A tryptophan on a loop of this target, a glycosyltransferase subfamily 4-like N-terminal domain-containing protein from Phaeodactylibacter, offers a binder both a broad aromatic face and a hydrogen-bonding partner. Beside it, helices form a largely hydrophobic surface.

Target sequence: MPKDSHVAVVVPYRFVPPHNGGHKAAFGLCRFLAERTRLTAISTPDNTDDAAPFQLKGLLSSGVARYVLPGGAMRISRYFKENGVGHCIAFQPFIALLLYWPCNRQEVKLSIYIQNLEYQRFRSMGKAWWPLVFAVEWLAFRLAHHLYFISPDEVGPGQQAFGLLPEKCSVLPYGTPHPCQPERQRARASIRQKHGYGEEECLIIFFGPQTYQPNLEAVVRIIEHIEPAFRQMADFPYRFLICGGGLPAQYDKLRAYQNVEYLGYVEDIEAYVQAADLMVNPVNSGGGVKTKLVEAIALGTTVVSSYTGALGVRPQACGPKLRRVADEDYPAFAETLLQCFREGRVPTPTTFYETYYWGNIVQSVSG

Starting minibinder, 66 residues: MLTIDEAVKRFLKKVEKAKKNPKYKKIFEKFSVFTLFAMFMNVYYSRGDELTAKDADEDIDYLLNM

Predicted complex (target, then binder):
């Protein structure tokens, strides 16, 4: 009996409303896959259910109770049977051990949506316990029928480390909800009026919480290196906007800089990205998918990034909207920002949305 | 508030001590250490960044007494 039109997406943590890149990836997948097939998101009970544009069931008990009878596995098995679920997509490998039993019992395909190779992340951080993480991932990837990698850069390393067959692996990138470049003039006018920025002033944004070390380091690079180099080249009004908040007190001197404005946390970051002429992304460390780049380019904002900061984003899909420079080549950052501003507003190419629009991405998910 | 490194170290310390205690013989007959670790990590991610040392200890003790 085919069960192929009902997909369960298991997100073992609260993700509605979404607050971070992992939440956004889960939310986007569920939202857009639900438009193409019957979908249930299975998660913890503490989601804000009325904010979800898809069916959401709190079948996973919070805490360790999910691992005891009549805990989450039995509830999930019953749900699969009663609702004809044919495919289960697990977020992260750790939950796959719990999901294997109900999937096997009810003859449900089990897939894992891999956000990171967790063993590699912890090994690179010097954590001695990384082999335990490797063992967990090894088992989970063997139990799953298919593996969706969010980052194309991790497919090869994952296949090499775990001996994965190529037909078991595919790429399911982080996506934008926008099918094409949205209108930007309203946000541009509104933000510039709110802050008194000139109509022709060049606005260059960076955003992300500075409590995350790679973002903090990026802000320091902007203030100490990129803005000073840009200042020597620019003969027009400009301003670097720093959003995100959480700058540690030991960096307070960096807040008082000509041509750099520290805005901290802003309510509507998309409006600021749309108002900016450019985004600068001198991020030289950190793992995972570069959601900020996808989001900015989707909104029509040209990004100048380090090579490391752009890993996982396909430059062929971005065309002129993604410019990469060597990680510490600050004169090249400044020159490239200047060049991009003088070239004017170039629309984001349709090839970007062919690759990165959630509506296109989810077409590759088999039911 | 515990970092993931602090939480894992607490887990490993408590499990190592428990493996030497006959009280916990039955749990290690049911589950390997890496299975218990996967369970603990899954719950750690569900609690988010606000996990306290008390929360971690309670979760570990719960797993050891299943």

Every structure and binding outcome here is computed rather than measured.

The binder's helix 3 lies across target Phe94, Leu132 and Val136. Helix 1 meets target Trp129, and helix 4 rests against target Val64.

## Step 1: Position 37

Variant Phe37Val shows a large predicted loss in affinity relative to the start. The original ring contacts target Trp129, Leu132, Val133 and Val136, whereas the variant cannot be placed reliably. Valine is probably too short to span this patch.

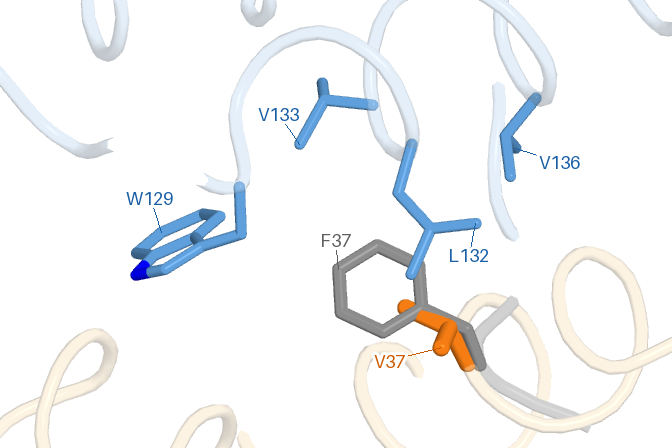
Phe37Val overlaid on the earlier pose, with the old side chain gray, the new one orange, and target Trp129, Leu132, Val133 and Val136 blue. Here and below, any dashes link polar atoms that lie close in one sampled model; only those that persist from model to model count as bonds in the text.

## Step 2: Positions 4, 34 and 55

Against the target, Ile4Pro, Phe34Pro and Asp55Glu make for a far better predicted binder, and all three carry forward. Pro34 keeps target Leu132 and trades Val136 and Leu139 for Ala135. Pro4 gives up target Phe122, position 55 has no stable contact either way, and binder Tyr45 loses its hydrogen bond to target Arg121. Compact proline may suit the beginning of helix 3, but the contacts do not explain the gain or single out its source.

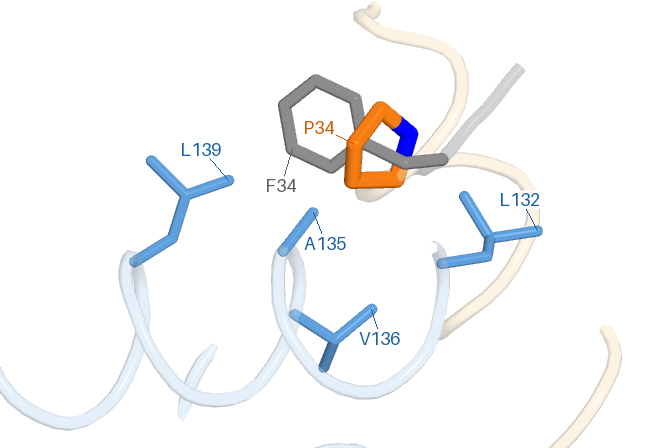
Phe34Pro beside target Leu132, Ala135, Val136 and Leu139.

## Step 3: Positions 12 and 47

With Leu12Ile and Arg47Met, predicted binding weakens sharply against the best design so far, leaving no dependable pose. Leu12 only grazes target Trp129 and Leu132, as Arg47 does target Ser62 and Gly63. Such light contacts leave the loss unexplained.

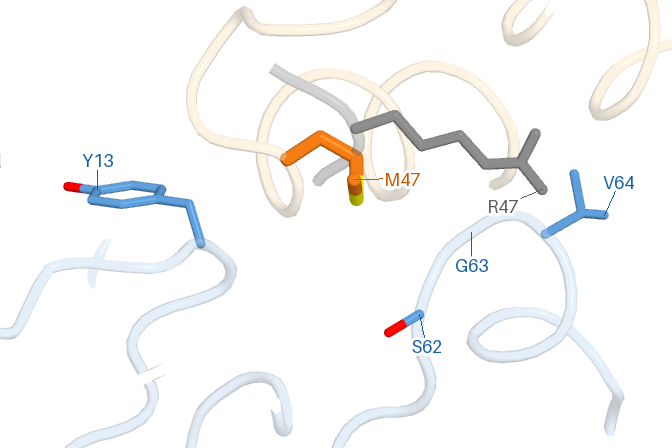
Arg47Met near target Tyr13, Ser62, Gly63 and Val64.

## Step 4: Positions 8 and 38

The variant carrying Val8Ser and Ala38Ile shows a large loss in computed affinity, and its placement becomes uncertain. Val8 normally lies against target Trp129, and Ala38 against target Phe94 and Val136. Serine may sacrifice nonpolar contact, isoleucine may crowd a close fit, or both.

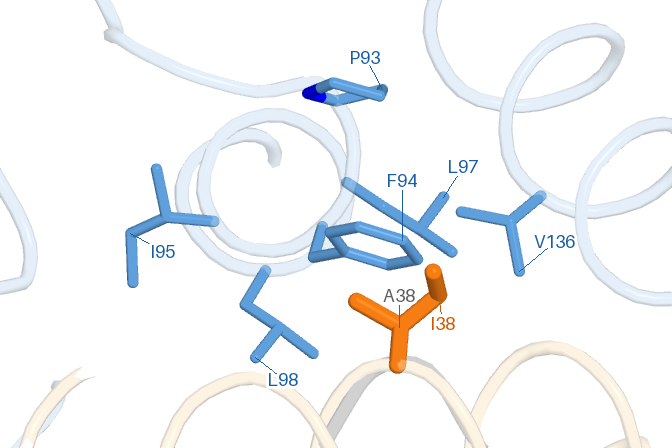
Ala38Ile overlaid on the earlier pose, near target Phe94, Leu97 and Val136.

## Step 5: Positions 8 and 63

Val8Ala and Leu63Ile make for a much worse predicted binder, with no well-defined complex. Alanine shortens the side chain that meets target Trp129, while isoleucine moves the branch point of the one touching target Val64. Either could loosen the packing.

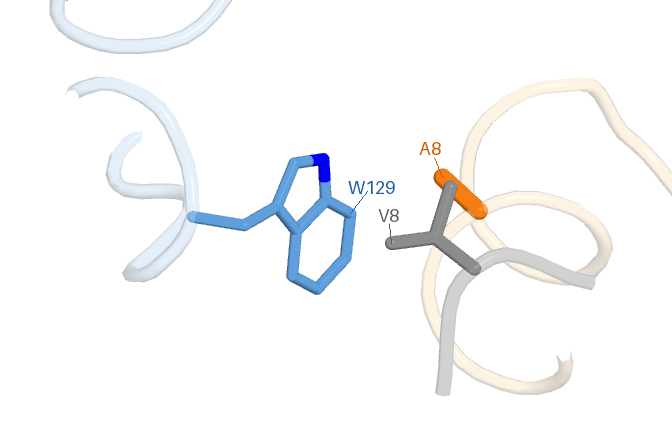
Val8Ala beside target Trp129.

## Step 6: Positions 33, 37 and 38

With Val33Ile, Phe37Leu and Ala38Leu, modelled binding weakens greatly and no reliable pose emerges. Val33 merely brushes target Leu132. Likelier causes are the missing aromatic ring beside target Trp129 and the added bulk facing target Phe94 and Val136.

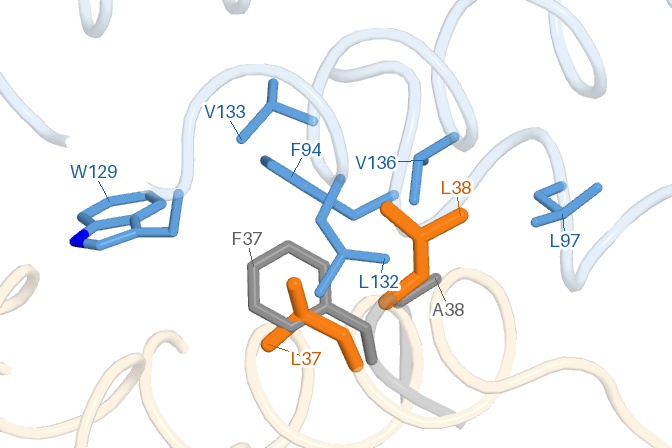
Phe37Leu and Ala38Leu overlaid on the earlier pose, with target Phe94, Trp129, Leu132 and Val136.

## Step 7: Positions 42 and 62

The variant with Asn42Glu and Tyr62Ile shows a loss in predicted affinity. Glu42 retains contact with target Phe94 and Ile95, adding a salt bridge to target Arg66 and a hydrogen bond to target Tyr67. Ile62 still meets target Val64 and Val68. Burying a carboxylate may cost more than its new bonds repay, or isoleucine may cover the surface less well than tyrosine.

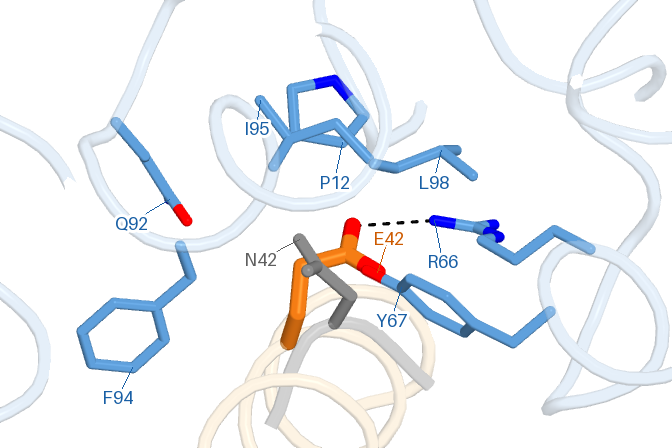
Asn42Glu among target Arg66, Tyr67, Phe94 and Ile95.

## Step 8: Positions 38, 43 and 66

Ala38Met, Val43Phe and Met66Arg are expected to make a far worse binder, whose position on the target is unresolved. The first two add bulk, against target Phe94 and Val136 and against target Gly63 and Val64, respectively. The third puts a charge where methionine touches target Tyr67 and Val68. Any could be responsible.

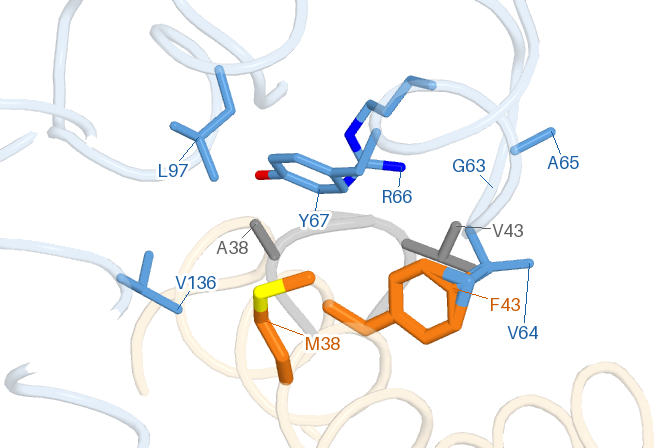
Val43Phe and Ala38Met with target Gly63, Val64, Leu97 and Val136.

## Step 9: Position 59

With Asp59Ser, predicted binding improves, giving a new best design so far. Aspartate sits against target Val64, whereas serine only skims Val64 and Ala65, so removing a charge from nonpolar surroundings plausibly helps. Helix 3 contacts also change: binder Phe37 gains target Val136, binder Asn42 gains target Leu98, binder Met39 exchanges target Tyr67 for Leu69, and binder Val43 releases target Gly63 and Val64.

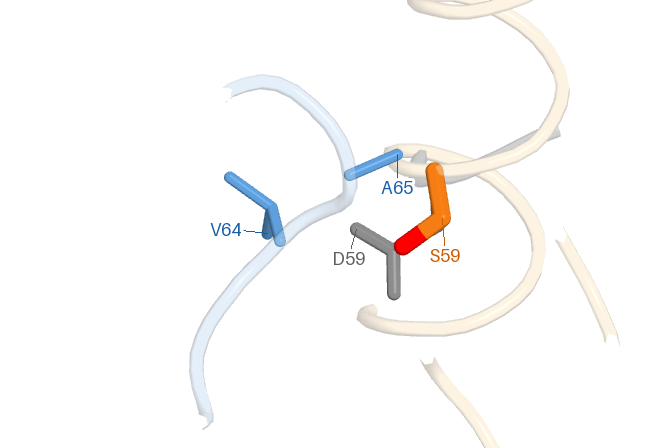
Asp59Ser beside target Val64 and Ala65.

## Step 10: Position 8

Variant Val8Phe shows a large loss in computed affinity. The ring still meets target Trp129, but binder Phe37 loses target Val136, and binder Ala38 loses target Phe94. Extra bulk on helix 1 appears to unseat helix 3.

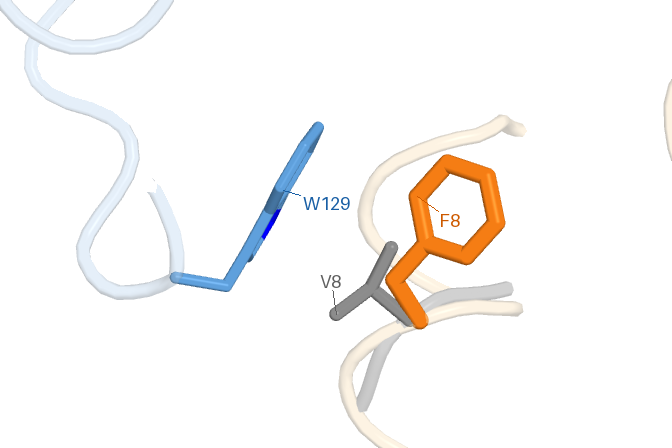
Val8Phe beside target Trp129.

## Step 11: Positions 37, 38 and 39

Against the target, Phe37His, Ala38Ile and Met39Trp make for a much worse predicted binder, without a credible pose. Histidine brings polarity to the hydrophobic patch around target Trp129 and Leu132. The others enlarge side chains facing target Phe94 and Leu98, so both polarity and crowding may contribute.

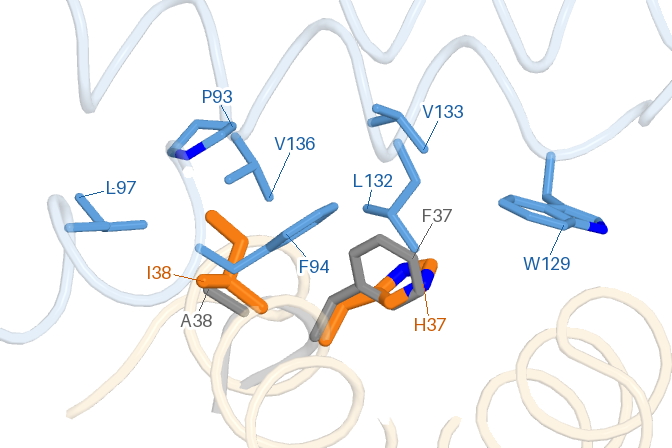
Phe37His and Ala38Ile overlaid on the earlier pose, with target Phe94, Trp129, Leu132 and Val136.

## Step 12: Positions 4 and 59

With Pro4Ile and Ser59Leu, modelled binding improves, and both substitutions are kept. Proline scarcely reaches target Trp129, while the restored isoleucine lies against both Trp129 and Phe122. Leu59 makes no lasting target contact, and some packing elsewhere lapses, including that of binder Phe37 on target Val136. Ile4 offers a plausible explanation, although its effect cannot be separated from that of Leu59.

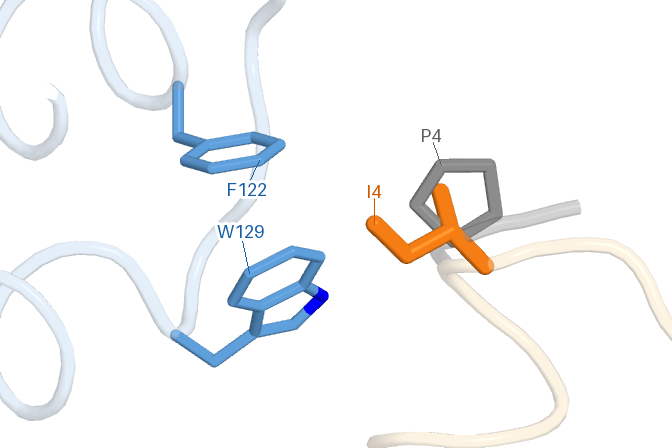
Pro4Ile with target Phe122 and Trp129.

## Step 13: Positions 4, 45 and 50

The variant combining Ile4Leu, Tyr45Glu and Glu50Lys shows a steep fall in predicted affinity and no settled pose. Glutamate replaces a ring resting on target Gln92 and Phe94 with a charge, and leucine reshapes the side chain meeting target Phe122 and Trp129. Either may hurt, as may the charge reversal at loop position 50, despite its lack of stable contact.

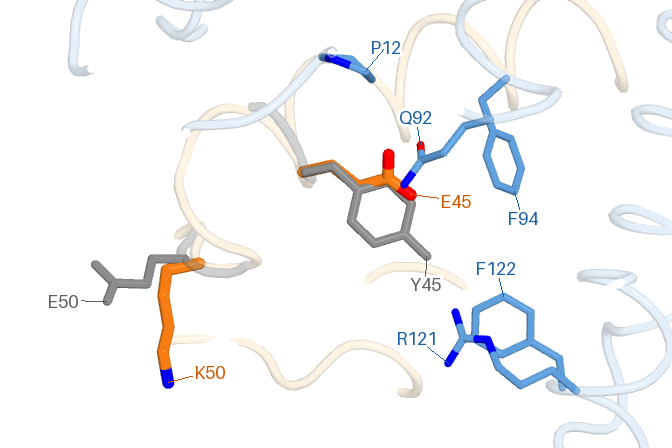
Tyr45Glu and Glu50Lys overlaid on the earlier pose, with target Gln92, Phe94 and Arg121.

## Step 14: Positions 32 and 38

Ser32Leu and Ala38Tyr make for a far worse computed binder that cannot be positioned with confidence. Ser32 only grazes target Leu139, whereas Ala38 sits against target Phe94. Crowding there would fit every enlargement of Ala38, though none is tested alone.

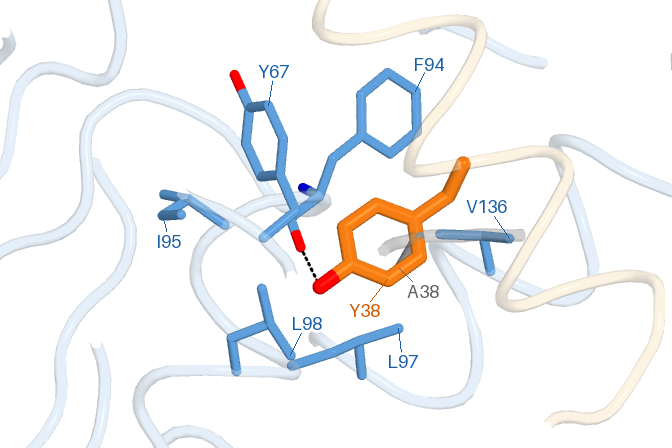
Ala38Tyr among target Tyr67, Phe94, Leu98 and Val136.

## What the target favors

The best design overall comes from step 12, with a confidently modelled interface and far better predicted binding than the start. Its net substitutions are Phe34Pro, Asp55Glu and Asp59Leu.

Final sequence: MLTIDEAVKRFLKKVEKAKKNPKYKKIFEKFSVPTLFAMFMNVYYSRGDELTAKEADELIDYLLNM

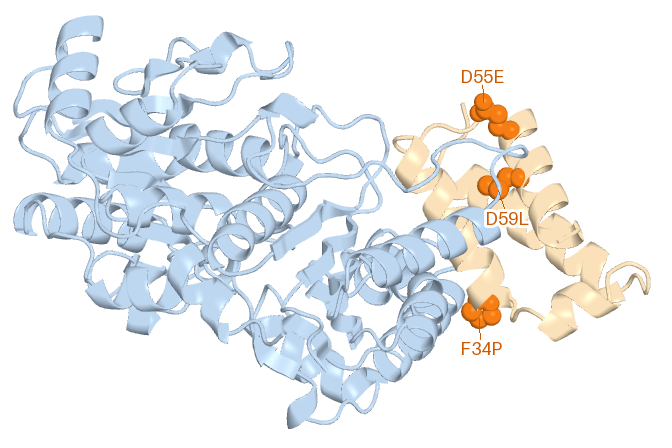
The final complex, target pale blue and binder pale orange, with side chains that differ from the start as orange spheres.

The predictions favor a closely fitted, mostly hydrophobic helix 3. Phenylalanine at 37 spans target Phe94, Trp129, Leu132 and Val133, and proline at 34 fits against target Leu132, Ala135 and Val136. A small Ala38, a nonpolar Met41 and an aromatic Tyr45 gather around target Phe94, while binder Met39 meets target Leu98. Neutral Asn42 hydrogen-bonds to the backbone of target Phe94 and Ile95.

On helix 1, the favored arrangement sets aliphatic Ile4 and Val8 against target Trp129, with a hydrogen bond from Asp5. On helix 4, it has an uncharged position 59 and Tyr62 against target Ala65 and Val68.

The predictions most clearly disfavor valine at 37 and phenylalanine at 8. Combined substitutions also suggest avoiding leucine or histidine at 37, anything larger than alanine at 38, smaller residues at 8, and glutamate at 42 or 45.